The target is an HTH LytTR-type domain-containing protein from Bacteroidota, and the sequence used here may be a single domain of it. The site combines a strand running from Thr77 to Ile81, the loop that follows it, and the C-terminal helix and tail, which end in Leu113, Lys114, Ala115 and Gly116.

Target sequence: METNLHKNASIKLAGKKKVNPAQVLYLKADVNYTEVFLQDGEKLLVSKTLKELEKRFSCYDFFRTHKSYMVNLNFVTGYQIHEGLLVKLQEDHQVSLSRRRKEIFLDTVSKFLKAG

The starting design is a 75-residue minibinder: VNKPGKRLKRIYLVDYGEKRNTPSDIPPNRRVLVLAYEYVDEKGNLWVFFEYIDVEGKSEEEVRRIIREVLALAQ

A model of the two together, with the target as the first chain:
């Protein structure tokens, strides 16, 4: 399975809204909506749950770190797993990492870096 | 300027080709050394963070020399 993003890739979010996954920094759940944070600082509001959107991102290098967050692995710049469970992203963004996802996250990041 | 207590944990050689986004401070389509460090912040929290060295266009021997230099400077 190709896990890298294509230049012209497009993911249908809701209705006619689409996004190039290469431009997506992370997604954040908000009750009945999902916020899609782009690397240029733009934020899209999508009337779909993160659970629904996760399926559409499954063939790209995204990882669900938490019930409220899914991150683009290409933009991970660091993490904390001892005193807290946090993932740092480019542009000083930071999201939660759940305890259940910690071991899988560490393995996924290691494999993601080795696959290049 | 090094962060106090920073320790190198691992080095990866990653080919950020057409199909993978490079880190934002590196042009697309580059071979990159990804350096994983540990450090303790001012609050005492242990973090892992990544630093990047663009090695596109460098020979295998040049890349090895850079790796040896990084290892020699690490604590």

All structures and effects here come from computational prediction, not from measurement.

At the start, the binder's third strand pairs with the target strand, with backbone hydrogen bonds from Val48 to target Tyr79 and from Phe50 to target Thr77. Its first strand lays Tyr12 and Val14 against target Leu113.

The first design, K19Y/V48L, underperforms the start by a wide margin in silico. Binder Lys19 had rested against target Asn4 and His6, and Val48 against target Tyr79. The variant cannot be placed reliably on the target, and either mutation could be responsible.

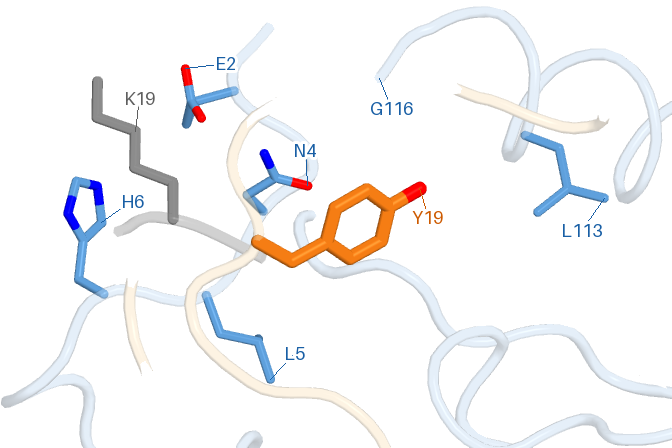
K19Y is overlaid on the earlier pose near target Asn4, His6 and Leu113, with the old side chain gray, the new one orange and target residues blue. Only one of the repeated predictions is pictured each time, with dashes for its possible hydrogen bonds; the discussion ignores those that don't recur across predictions.

With V48L alone, predicted binding is also far weaker, and again no dependable pose emerges. This mutation is therefore damaging without K19Y. Valine branches close to the backbone and favors strands, so the longer leucine may fit poorly in the pairing with target Tyr79.

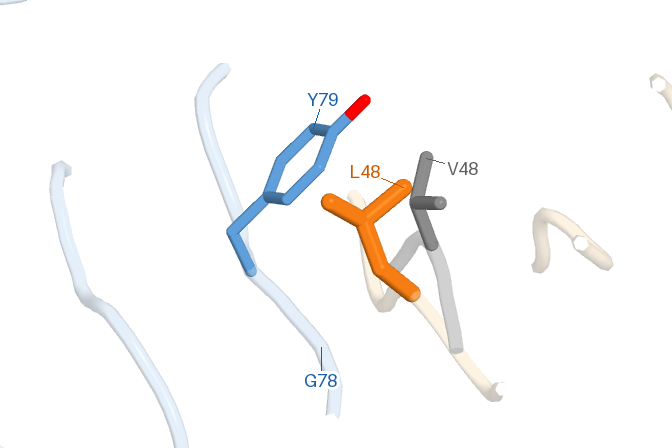
V48L is overlaid on the earlier pose beside target Gly78 and Tyr79.

E18K, in the first strand, outperforms the start in silico and becomes the best design so far. Neither glutamate nor lysine makes a lasting target contact here, so direct contacts do not explain the gain. The charge reversal comes with a shifted pose, in which binder Tyr16 and Lys19 take over from Arg20 against target Phe112.

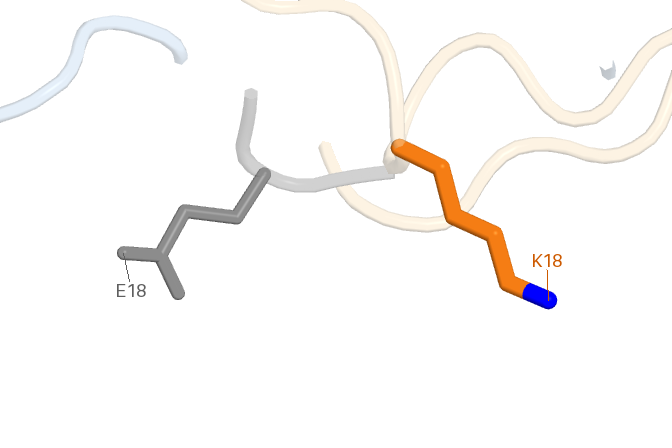
E18K is shown with the old binder laid onto the new pose and no target residue near enough to draw.

Adding R10K/Y12K makes predicted affinity far lower. Binder Arg10 had sat near the like charge of target Lys114, while Tyr12 lay against target Leu113 and Lys114. The new pose is uncertain, but trading an aromatic ring for another positive charge plausibly costs packing and adds repulsion.

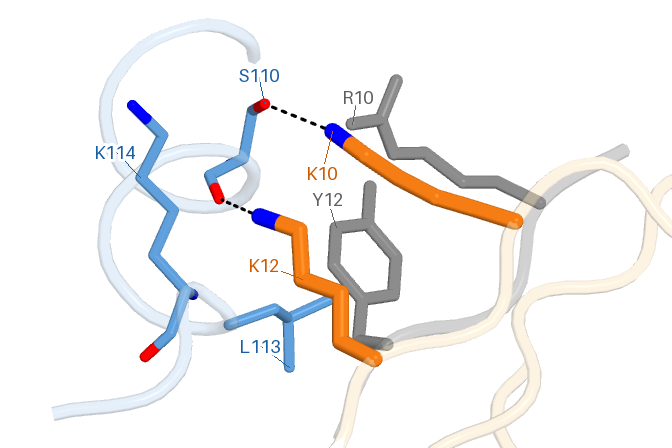
R10K/Y12K is shown with target Ser110, Leu113 and Lys114.

R10I/F49Y underperforms the E18K design in silico. Binder Ile10 removes the like charge near target Lys114 but finds no stable contact, and Tyr49 only grazes target Thr77 and Gly78, as phenylalanine did. The binder shifts, losing the backbone bond from Asp15 to target Gly116 and the packing of Val14 against target Leu113, which may outweigh any relief of repulsion.

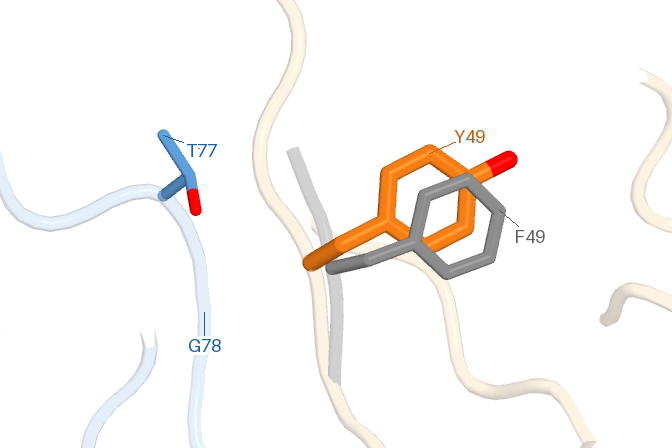
F49Y is shown beside target Thr77 and Gly78.

Predicted binding is much weaker for the loop mutations R20V/D25Y. In the best design so far, Arg20 forms a salt bridge with target Asp61 and lies against target Cys59 and Tyr60. Valine cannot form that bridge, and both new side chains merely brush the target in an altered pose. Losing the arginine is a plausible cause, though it is not tested alone.

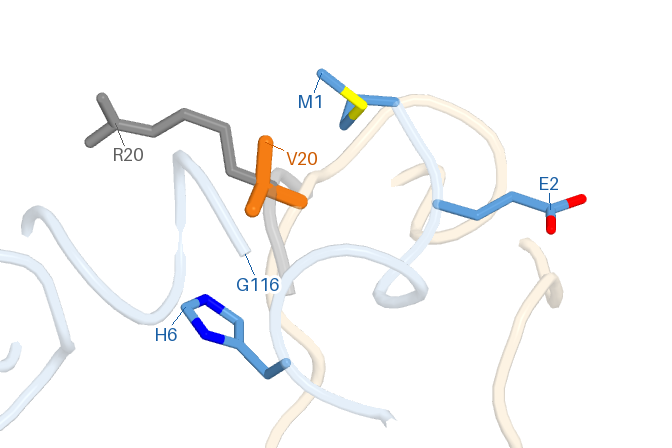
R20V is shown near target Met1, His6 and Gly116, with the old binder laid onto the new pose.

P27V/L46K leaves predicted affinity about the same and is not kept. In the binder's loop, Val27 gains contact with target Asn74. In its third strand, Lys46 keeps the leucine's contact with target His82 and adds Glu83. Losses elsewhere, including binder Asn45 against target Gln80, may offset these gains.

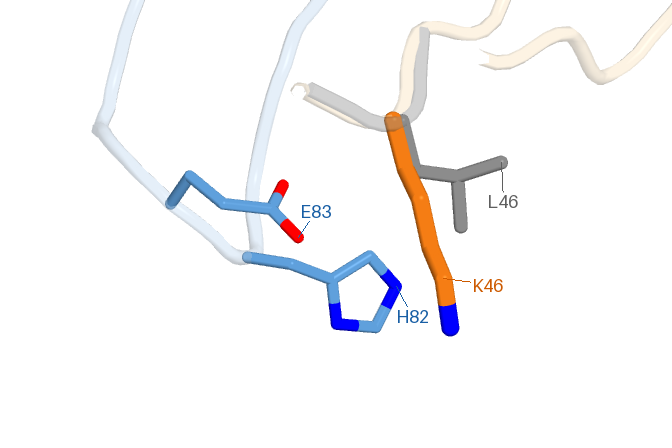
L46K is shown with target His82 and Glu83.

Y12M/F50P underperforms heavily in silico, with no trustworthy pose. Binder Tyr12 and Phe50 had both touched target Leu113, and Phe50 had also paired with target Thr77. Proline lacks a backbone amide hydrogen and distorts strands, making it the likelier culprit, although the methionine may contribute.

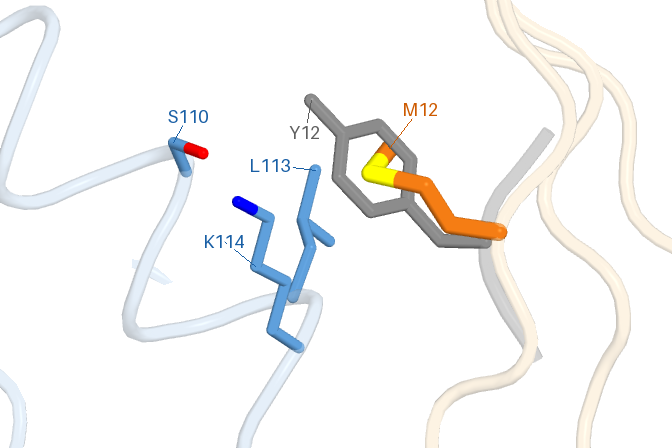
Y12M is overlaid on the earlier pose near target Ser110, Leu113 and Lys114.

For Y12L/N21K/V34F, predicted affinity is far lower. Binder Asn21 had hydrogen-bonded from the loop to target Asp61, Asn72 and Asn74, an arrangement that a long lysine may not reproduce. The design also removes the Tyr12 ring and enlarges second-strand Val34, both near target Leu113. With no reliable pose, these effects cannot be separated.

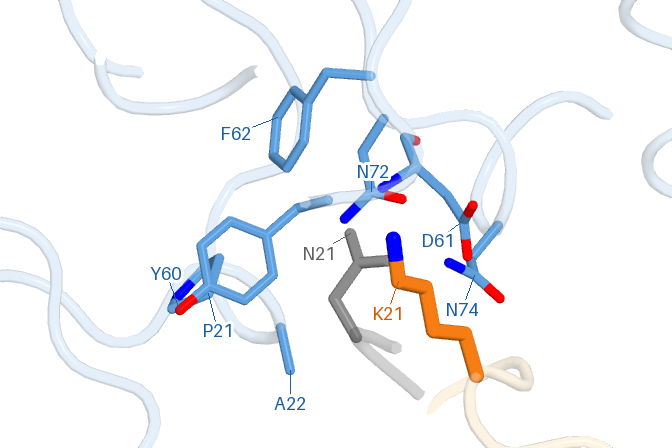
N21K is overlaid on the earlier pose among target Tyr60, Asp61, Asn72 and Asn74.

L35F/N45D makes predicted binding much stronger and joins E18K in the best design so far. Second-strand position 35 has no lasting target contact before or after. Binder Asn45 had simply leaned on target Gln80, whereas Asp45 hydrogen-bonds to it and to the backbone of target Glu83 and Gly84. Short polar side chains are well suited to such bonds with a loop, though Phe35 could also help through the binder's fold. The pose shifts, taking binder Tyr12 off the helix and bringing Val14 and Asp15 against target Lys114.

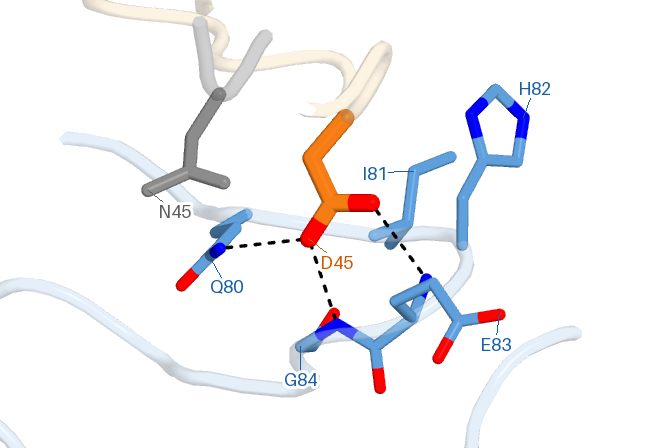
N45D is shown with the target segment from Gln80 to Gly84.

Against this design, V14W/L46M/V48I greatly underperforms in silico. Binder Val14 had nestled against target Leu113 and Lys114, while Leu46 and Val48 paired with target Ile81 and Tyr79. The variant has no convincing placement. Tryptophan may crowd the helix, but the subtler third-strand mutations could matter too.

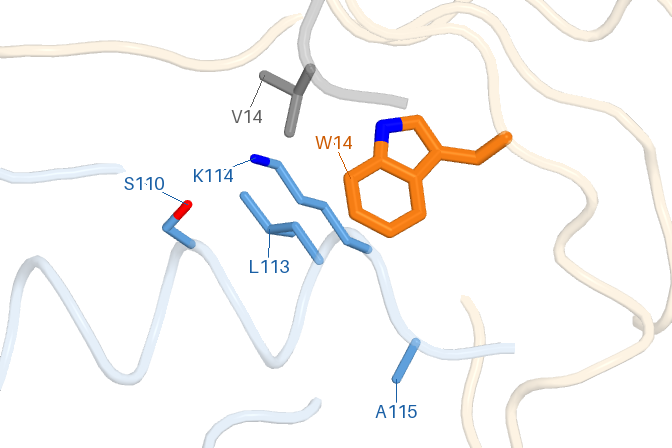
V14W is overlaid on the earlier pose near target Leu113, Lys114 and Ala115.

Predicted affinity is higher with Y12R/D15W/D45N, which is carried forward as the best design so far. Binder Arg12 makes no steady contact. Trp15 spreads across target Lys114, Ala115 and Gly116, where aspartate met only Lys114. The restored Asn45 gives up the hydrogen bond to target Gln80 but keeps those to the loop backbone, so these do not need a negative charge. The broad tryptophan ring is an appealing explanation for the gain, but no design isolates it.

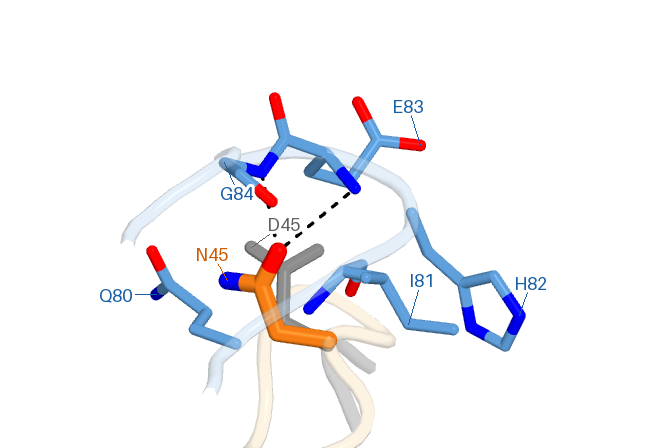
D45N is shown with target Gln80, His82, Glu83 and Gly84.

K19I/G44K/W47R gives far weaker predicted binding and no settled pose. Binder Lys19 had donated hydrogen bonds to the backbone of target Leu113 and Ala115, which an isoleucine side chain cannot do. Gly44 had bonded through its backbone to target His82, and Trp47 had covered target Gln80. Disturbing any of these could explain the drop.

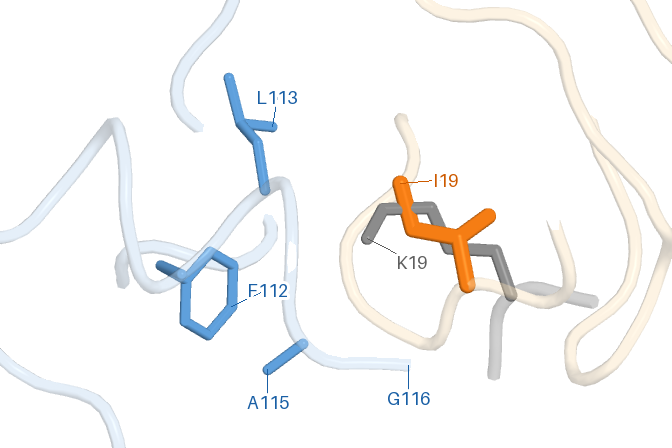
K19I is shown with target Phe112, Leu113, Ala115 and Gly116.

With W15Q/V48Y, predicted affinity falls sharply. Binder Gln15 hydrogen-bonds to the backbone of target Lys114 but no longer covers Ala115 and Gly116. Tyr48 preserves the strand pairing and even reaches target Ile81, yet binder Val14, Lys19 and Gly44 lose contacts. Reduced coverage of the tail, extra bulk at position 48, or both may be at fault.

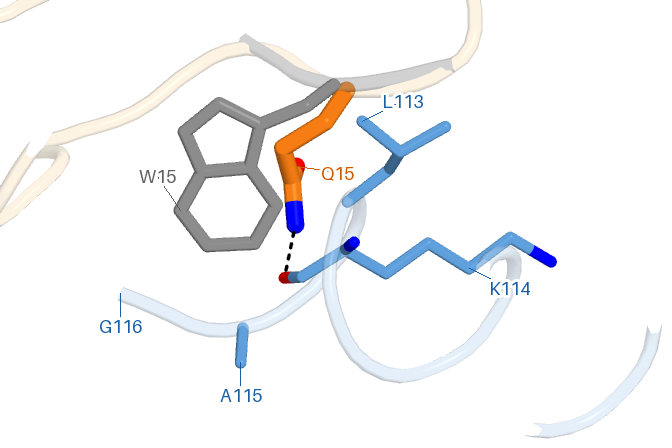
W15Q is shown against target Leu113 through Gly116.

R20K performs about as well in silico as the best design so far and is not adopted. Binder residue 20 now bonds backbone to backbone with target Gly116, and lysine retains that bond while adding some packing there. A bond that does not involve the side chain may explain the tolerance.

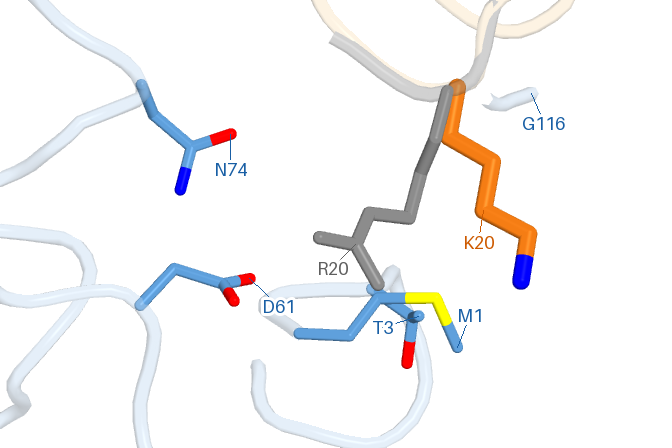
R20K is shown with target Asp61, Asn74 and Gly116.

Predicted binding is far weaker for W15K/L46E/F49E. Binder Lys15 holds target Lys114 but leaves the tail uncovered. Glu46 still pairs with target Ile81, while Glu49 loses the phenylalanine's contact with target Lys88 despite their opposite charges. Bonds from binder Gly44 and Asn45 to target His82 and Gly84 also disappear. Together, the charged side chains seem poor substitutes for nonpolar packing.

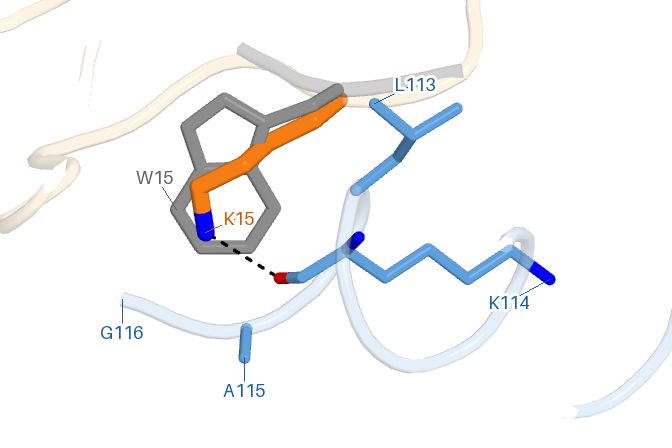
W15K is shown with target Leu113, Lys114, Ala115 and Gly116.

The best design overall carries Y12R/D15W/E18K/L35F, with position 45 back to asparagine, and its predicted binding is far stronger than that of the start: VNKPGKRLKRIRLVWYGKKRNTPSDIPPNRRVLVFAYEYVDEKGNLWVFFEYIDVEGKSEEEVRRIIREVLALAQ

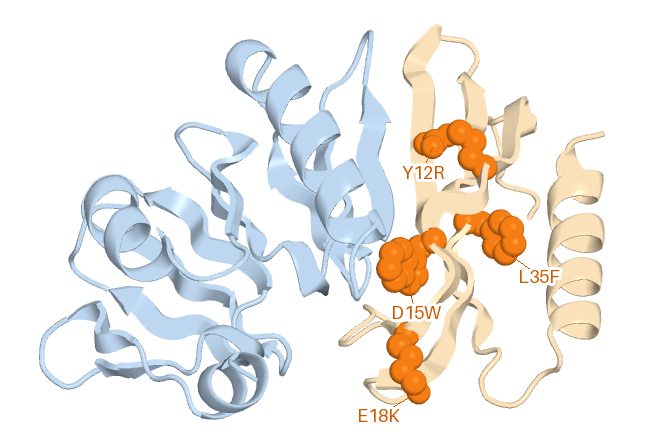
The final complex is shown with the target pale blue, the binder pale orange and the side chains that differ from the start as orange spheres.

The predictions favor a binder that holds both the target's strand and its C-terminal end. In the confidently modelled final interface, binder Leu46, Val48 and Phe50 pair with target Ile81, Tyr79 and Thr77, while aromatic Trp47 and Phe49 lie against target Gln80 and Lys88. Gly44 and a short hydrogen-bonding side chain at position 45, asparagine or aspartate, engage the target loop. At the helix and tail, the favored binder combination is a compact Val14, a broad Trp15 and a Lys19 able to reach the target backbone, with arginine or lysine at position 20.

The clearest thing to avoid is leucine at binder position 48. With less certainty, because these mutations came in groups, the predictions also argue against proline in the pairing strand, large rings at positions 14 and 48, and polar or charged replacements for the aromatic residues at positions 15, 47 and 49.